Biochemist: The site on this YraN family protein from Thermosynechococcus mixes greasy side chains with acidic ones and exposed backbone. How can a small binder cover the hydrophobic parts without leaving the polar groups short of partners?

The target sequence is: MRHVGDRGEAVVAAWLQTQRCQILAQNWSCPWGELDIVACDSEGAVHFVEVKTRRSHNWDSDGLGAISPSKQRRLILAAQAFLECQPQWQDRPCCFDVALVRYRAGTYRLHRYLEHAFTLDFTN

The starting minibinder, 67 residues long, is: SREERLLRRFLRQVKLMIRQAQGRILSIEREARRTGDLEEMRRKIEEVLRELAEAARRAFERYLRQL

Structure prediction before any mutation:
Amino acid sequence: MRHVGDRGEAVVAAWLQTQRCQILAQNWSCPWGELDIVACDSEGAVHFVEVKTRRSHNWDSDGLGAISPSKQRRLILAAQAFLECQPQWQDRPCCFDVALVRYRAGTYRLHRYLEHAFTLDFTN
Amino acid sequence: SREERLLRRFLRQVKLMIRQAQGRILSIEREARRTGDLEEMRRKIEEVLRELAEAARRAFERYLRQL
């Protein structure tokens, strides 16, 4: 039985499919963290997509500042676990992305999609 | 052993850094095909490579300090 993510995640997954991406997983979890959406693009790269939903109409351009160092660490560990469990994907190029979703009056809409939201550094 | 765990951790970190660098380069090439701006593509790829080398060096130094 697949897990139903929130409607923001569903909007992003649908949008990724219009971009010719294959959805590999949604709400994938391990002991160290969770991955909202994992997708493979048409060039074979694996995207780990964090979905952030906001109700505020006040969007600034600093969407990258919304992923804390501790959240980044959990995403990295979960991505490593995912790849180790998935031999067919483990040697693919990868990206860590953020999808910004606006919720307003019961409607979820993709506001902005940010590829390469942070650079891996393993600072612990 | 402890030393083997430390080496494997370091290698896993570098492996993921390389995959991310590959993903960044693919994105840069895709953008350059749209814009035709090969000079910007070269500059961005060189930056990715410098960042990768620096991150890998820092990870290696941390590994050595833990031995």
């Amino acid at each position: 039985m697949r897990h139903v993510g929130d409607r923001g995640e569903a909007v992003v997954a649908a949008w990724l499919q219009t971009q010719r991406c294959q959805i590999l997983a949604q709400n994938w979890s391990c002991p160290w963290g969770e991955l909202d959406i994992v997708a493979c693009d048409s060039e074979g790269a694996v995207h780990f997509v964090e979905v952030k939903t906001r109700r505020s109409h006040n969007w600034d351009s600093d969407g990258l500042g919304a992923i804390s160092p501790s959240k980044q660490r959990r995403l990295i560990l979960a991505a490593q676990a995912f790849l180790e469990c998935q031999p067919q994907w483990q040697d693919r190029p990868c990206c860590f992305d953020v999808a910004l979703v606006r919720y307003r009056a019961g409607t979820y809409r993709l506001h902005r999609y940010l590829e390469h939201a942070f650079t891996l550094d393993f600072t612990n | 052993s402890r030393e083997e765990r430390l080496l494997r951790r370091f290698l896993r970190q570098v492996k993921l850094m390389i995959r991310q660098a590959q993903g960044r380069i693919l994105s840069i090439e895709r953008e350059a095909r749209r814009t035709g701006d090969l000079e910007e593509m070269r500059r961005k790829i060189e930056e990715v490579l410098r960042e990768l080398a620096e991150a890998a060096r820092r990870a290696f130094e941390r590994y050595l300090r833990q031995l």

Structural biologist: Every structure here, and every gain, loss or tie, is computed rather than measured. The binder's first helix makes most of the contacts. Its L16 and M17 meet a hydrophobic patch around target F122, R19 lies against target D91 and C94, and R30 and R33 pair with target E43. Each step is compared with the parent sequence, the best design up to that point.

Biochemist: What does E51L do, in the second helix?

Structural biologist: The variant is predicted to bind more weakly, so the parent stays. Neither side chain steadily touches the target. Contacts shift along the first helix, where L16 leaves target F122 and Q20 loses its hydrogen bond to the F118 backbone, so the effect may be indirect.

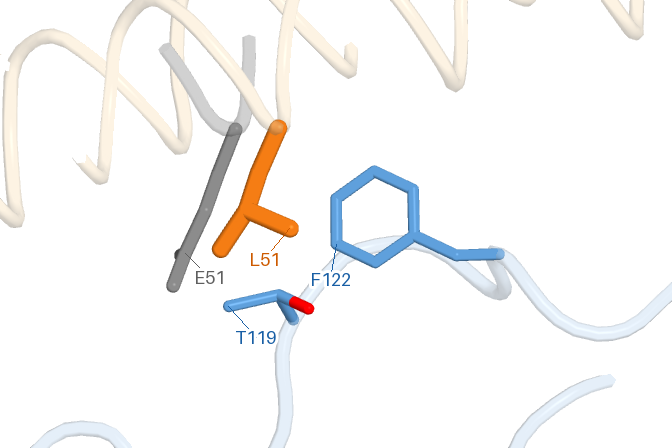
E51L near target T119 and F122, with the old side chain gray, the new one orange and target residues blue. Throughout, dashed lines are the polar contacts of just the one model drawn; the text counts only contacts that most of the models share.

Biochemist: And Q22N, in the first helix?

Structural biologist: Predicted binding is about the same, and Q22 stays. Both amides rest against target P93, which seems to tolerate the shorter reach.

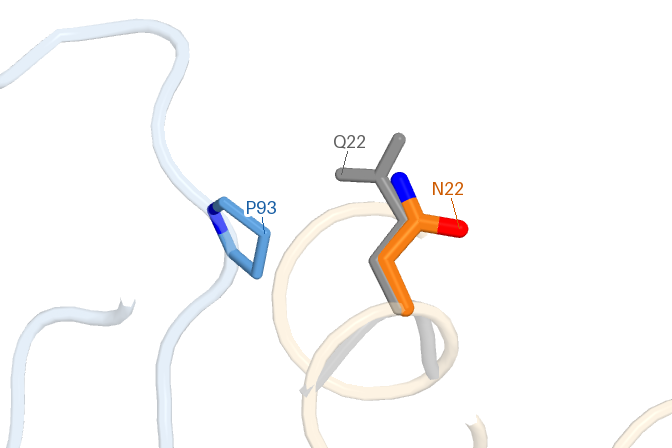
Q22N beside target P93.

Biochemist: What about R12A, K15W, R24S and E51D together?

Structural biologist: That combination is predicted to bind far more weakly and is dropped. In the parent, R12 forms a salt bridge with target E84 and R24 hydrogen-bonds to H116, while K15 only grazes the target. The variant cannot be placed reliably, so neither its new contacts nor the responsible change can be identified.

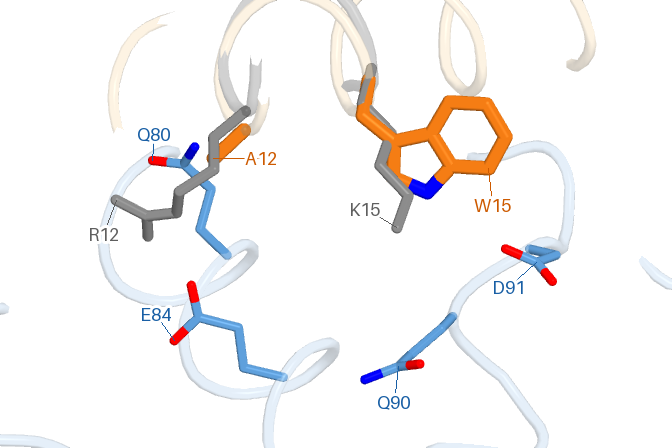
R12A and K15W with target Q80, E84, Q90 and D91.

Biochemist: How do R12L, L16N, Q20Y and R58H fare?

Structural biologist: They too are predicted to bind far more weakly, with no trustworthy structure, and are discarded. L16 normally sits against target Q80, L120 and F122, and Q20 bonds to nearby backbone. A polar asparagine and a bulky tyrosine could both disrupt that patch, but neither is tested alone.

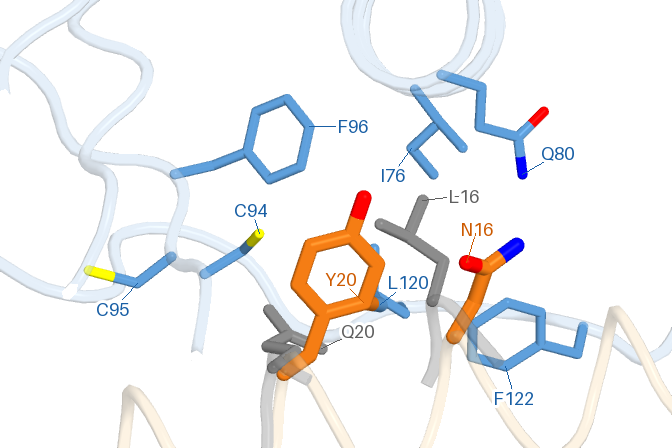
Q20Y and L16N among target Q80, F96, L120 and F122.

Biochemist: Suppose we combine K15A and R19Y?

Structural biologist: The pair is predicted to bind far more weakly, so the parent stands. A15 makes no steady contact. Y19 reaches target L83 and R92, hydrogen-bonds to D91 and keeps the backbone bond to C94, but gives up arginine's salt bridge with D91. Removing two positive charges near that aspartate may hurt, or the ring may fit poorly.

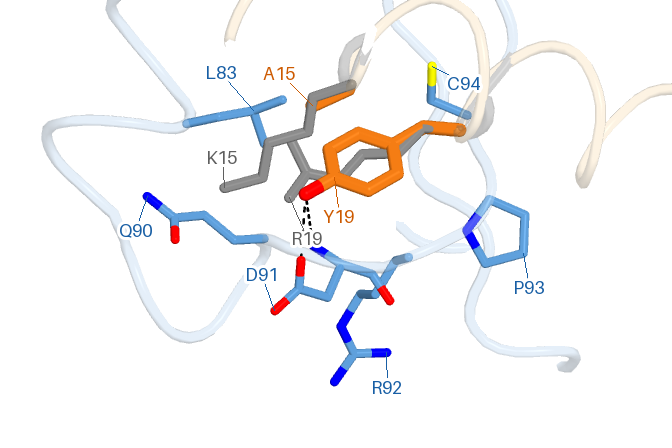
R19Y and K15A with target L83, D91, R92 and C94.

Biochemist: What happens with S27T?

Structural biologist: Predicted binding is essentially unchanged, and serine is retained. S27 hydrogen-bonds to target E115, whereas threonine touches E115 and bonds to H116. Either small hydroxyl side chain appears to find a partner.

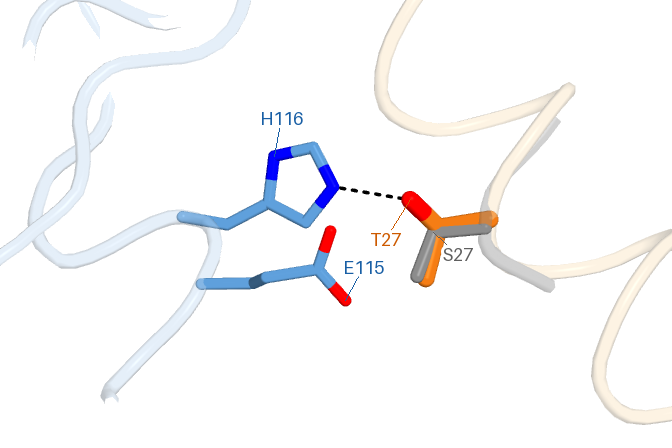
S27T beside target E115 and H116.

Biochemist: And Q20V with A59E?

Structural biologist: This version is predicted to bind more tightly and becomes the parent sequence. Q20 hydrogen-bonded to the backbone of target F118 and L120. Valine gives that up and settles against F96 and L120, while binder L16 also reaches F96 and R24 takes over the bond to F118. E59, in the second helix, only brushes target T123. Better hydrophobic packing is a plausible cause, though the two changes are not separated.

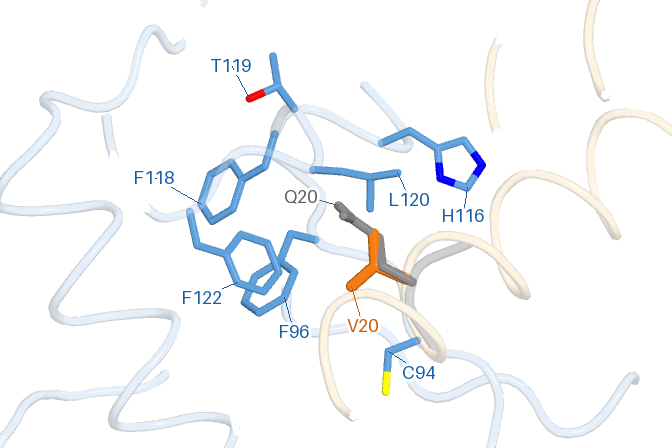
Q20V among target F96, F118 and L120.

Biochemist: What does Q22Y do to that parent?

Structural biologist: With tyrosine, the design is predicted to bind more weakly, so Q22 remains. The ring lies on target P93 as glutamine did, and the contacts do not explain the loss.

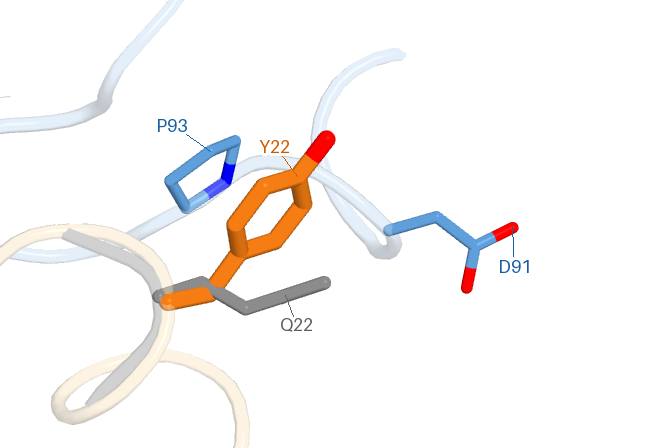
Q22Y near target D91 and P93.

Biochemist: How about A21M and R30M?

Structural biologist: Together they are predicted to bind more weakly and are not kept. M21 touches target L120, as alanine already did. M30 still lies against target E43 but cannot form arginine's salt bridge, and binder S27 loses its bond to H116. An acidic partner probably suits a positive side chain better.

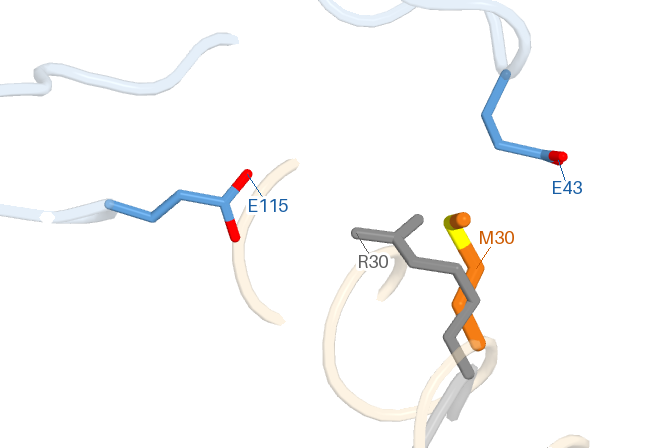
R30M beside target E43 and E115.

Biochemist: What comes of Q13H, M17I, R58N and R62L?

Structural biologist: The result is predicted to bind more weakly, leaving the parent in place. H13 trades a hydrogen bond with target Q80 for contact with F122, and I17 adds L120 to its F122 contact. In the second helix, N58 loses the salt bridge with target D121, and position 62 still only skims T123. The polar losses may outweigh the extra packing.

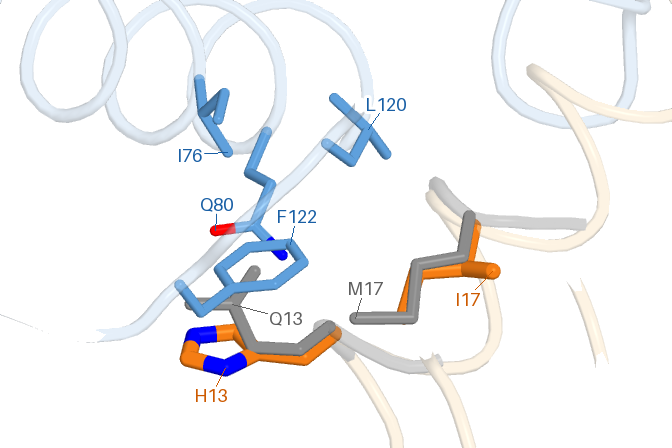
Q13H and M17I with target Q80, L120 and F122.

Biochemist: And E51L on the current parent?

Structural biologist: Once more it is predicted to bind more weakly, and glutamate stays. Here E51 lies against target L120 and hydrogen-bonds to its backbone. Leucine cannot make that bond and hardly reaches L120. Since this change also hurt when E51 had no steady contact, the lost bond is probably only part of the reason.

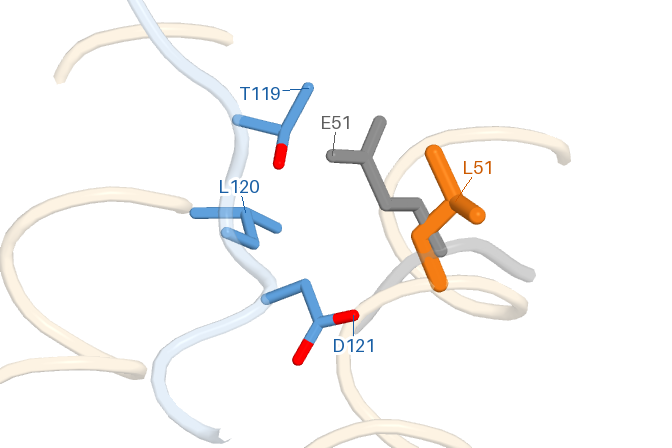
E51L near target T119, L120 and D121.

Biochemist: What about R19Q?

Structural biologist: Glutamine gives a design predicted to bind more tightly, which becomes the new parent. The salt bridge with target D91 goes, but Q19 hydrogen-bonds to the backbone of Q90 and R92, while keeping its contact with D91 and its backbone bond to C94. An amide can both donate and accept hydrogen bonds, which seems to suit this loop. Lost charge at position 19 is therefore unlikely to explain the earlier tyrosine result by itself.

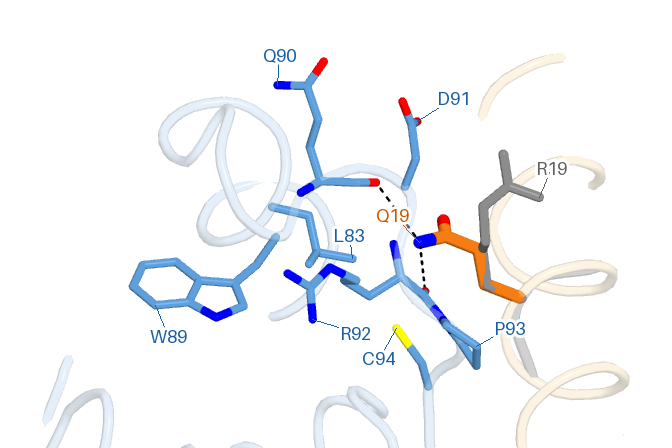
R19Q with target Q90, D91, R92 and C94.

Biochemist: How does S27D do?

Structural biologist: It is predicted to bind more weakly, and S27 is kept. Aspartate bonds to target H116 but puts a negative charge beside E115, serine's former partner. Binder R30 also loses its salt bridge with E115. Repulsion is the likely cause, since neutral threonine was tolerated.

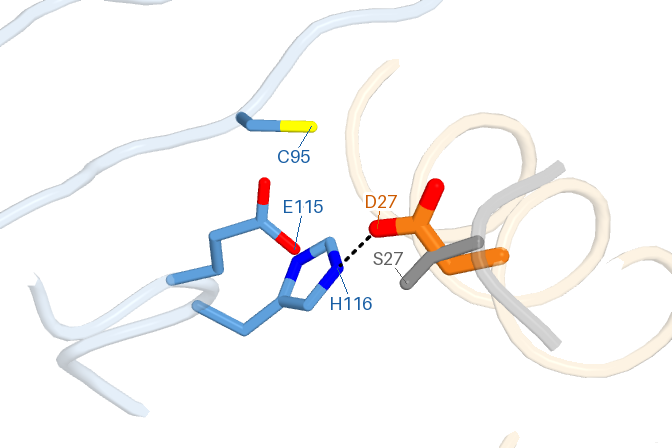
S27D beside target E115 and H116.

Biochemist: And R24A with R33D?

Structural biologist: These are predicted to bind far more weakly, so both arginines stay. R24 lay along target H116 and bonded to the F118 backbone, whereas alanine scarcely reaches H116. D33 loses the salt bridge with target E43 and brings a negative charge toward an acidic region. Either could account for much of the drop.

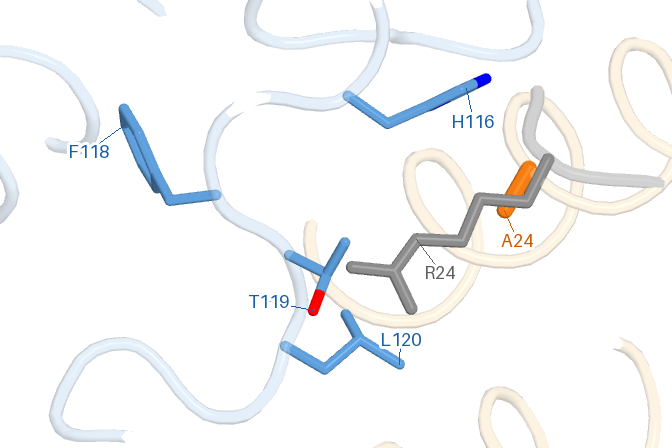
R24A with target H116 and F118.

Biochemist: What follows from V20M and E51W?

Structural biologist: The variant is predicted to bind more weakly and is set aside. M20 keeps target F96 and L120 and adds T119. W51 also touches T119 and L120 but loses glutamate's backbone bond. Meanwhile, binder L16 comes off F122 and R58 loses D121, so the added bulk may be displacing its neighbors.

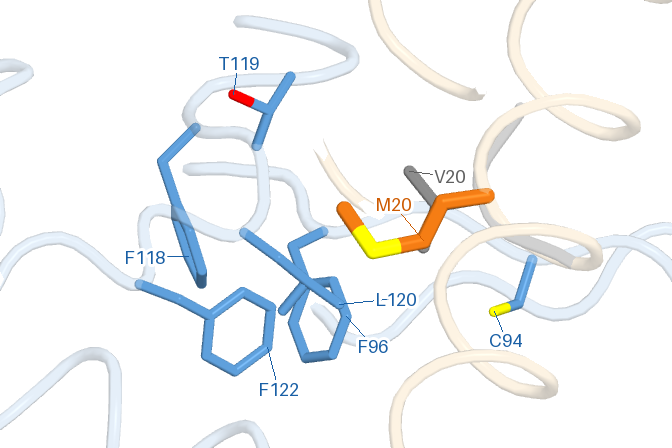
V20M among target F96, T119, L120 and F122.

Biochemist: Now F10Y, L11Q, Q13N and M17L?

Structural biologist: This set is predicted to bind more tightly and is carried forward as the parent. Positions 10 and 11 have no steady target contact before or after. N13 keeps the hydrogen bond to target Q80 while also touching F122, and L17 covers both L120 and F122. Binder L16 regains L120 and V20 reaches C94, although the R58 salt bridge disappears. Packing that preserves the Q80 bond may be the advantage, but no single change can be credited.

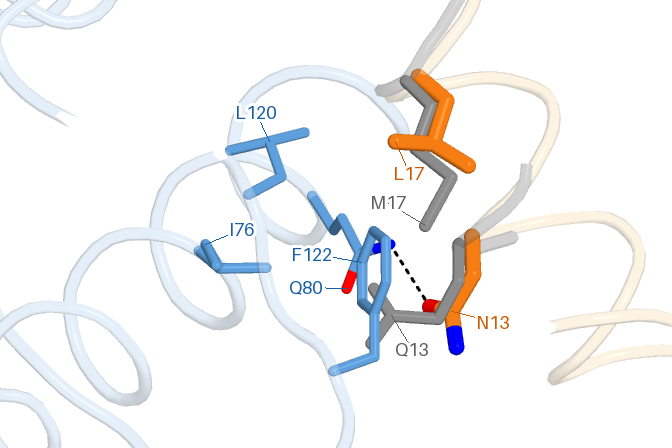
Q13N and M17L with target Q80, L120 and F122.

Biochemist: What does R12E do?

Structural biologist: Predicted binding holds about level, so R12 stays. Glutamate replaces a salt bridge with target E84 by a like-charge approach, yet the backbone of position 12 still bonds to Q80, and binder R9 gains a bond to Q80 too. That may compensate, or the salt bridge may contribute little.

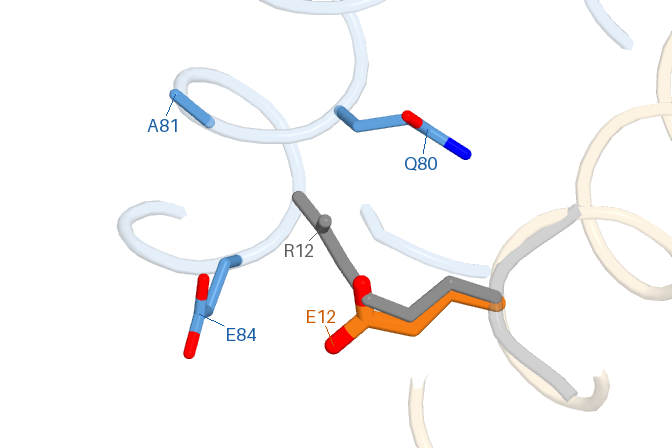
R12E near target Q80 and E84.

Biochemist: And L16F, L17N, Q19E and R24I?

Structural biologist: That design is predicted to bind far more weakly and is not adopted. It has no reliable structure, so only the old contacts are known: L16 and L17 on the target's hydrophobic patch, Q19 on the loop around D91, and R24 on H116. Crowding at 16, polarity at 17 or a negative charge beside D91 could each contribute.

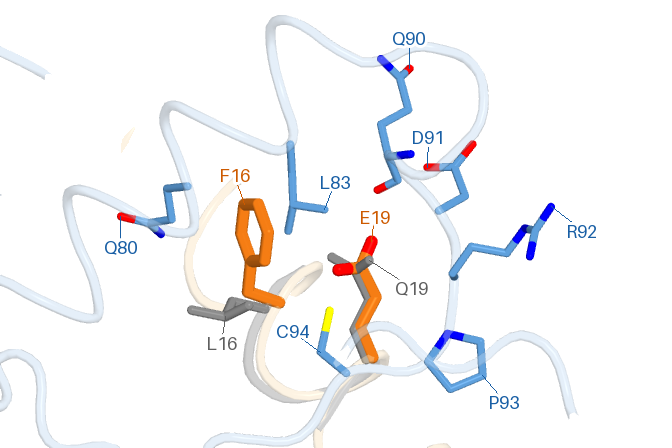
L16F and Q19E, with the variant laid onto the earlier design's pose, near target Q80, L83, D91 and C94.

Biochemist: Which design comes out best overall?

Structural biologist: The one carrying F10Y, L11Q, Q13N, M17L, R19Q, Q20V and A59E. It is predicted to bind far more tightly than the start, with a confidently modelled interface.

Its sequence is: SREERLLRRYQRNVKLLIQVAQGRILSIEREARRTGDLEEMRRKIEEVLRELAEAARREFERYLRQL

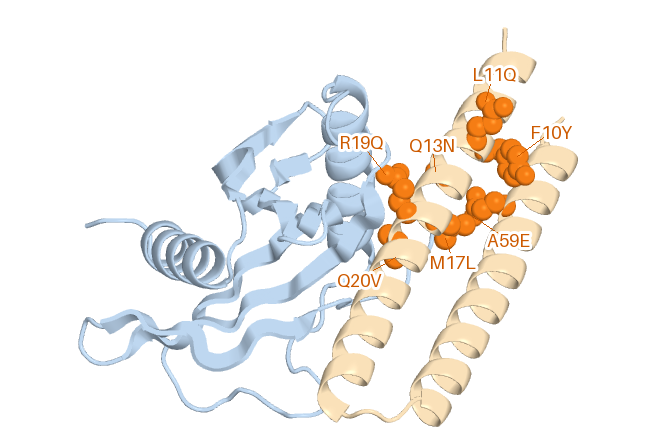
The whole final complex, with the target pale blue, the binder pale orange and side chains that differ from the start as orange spheres.

Biochemist: So what does this target want from a binder?

Structural biologist: The predictions favor aliphatic side chains at binder positions 16, 17 and 20, here leucine, leucine and valine, over target F96, L120 and F122. Around them, they favor neutral amides: N13 for target Q80, Q19 for the backbone of Q90 and R92, and glutamine or asparagine at 22 against P93. Farther along, they favor a small hydroxyl at 27, arginine at 24 against target H116, and arginines at 30 and 33 facing the acidic cluster of target D41, E43 and E115. Glutamate is preferred to leucine at binder 51, while the charge at 12 seems to matter little.

The clearest things to avoid are a negative charge at 27 and tyrosine at 22. Less certainly, because those changes came in groups, the predictions disfavor extra bulk at 16, 19 or 20, polar residues at 16 or 17, and removing the arginines at 24, 30 and 33.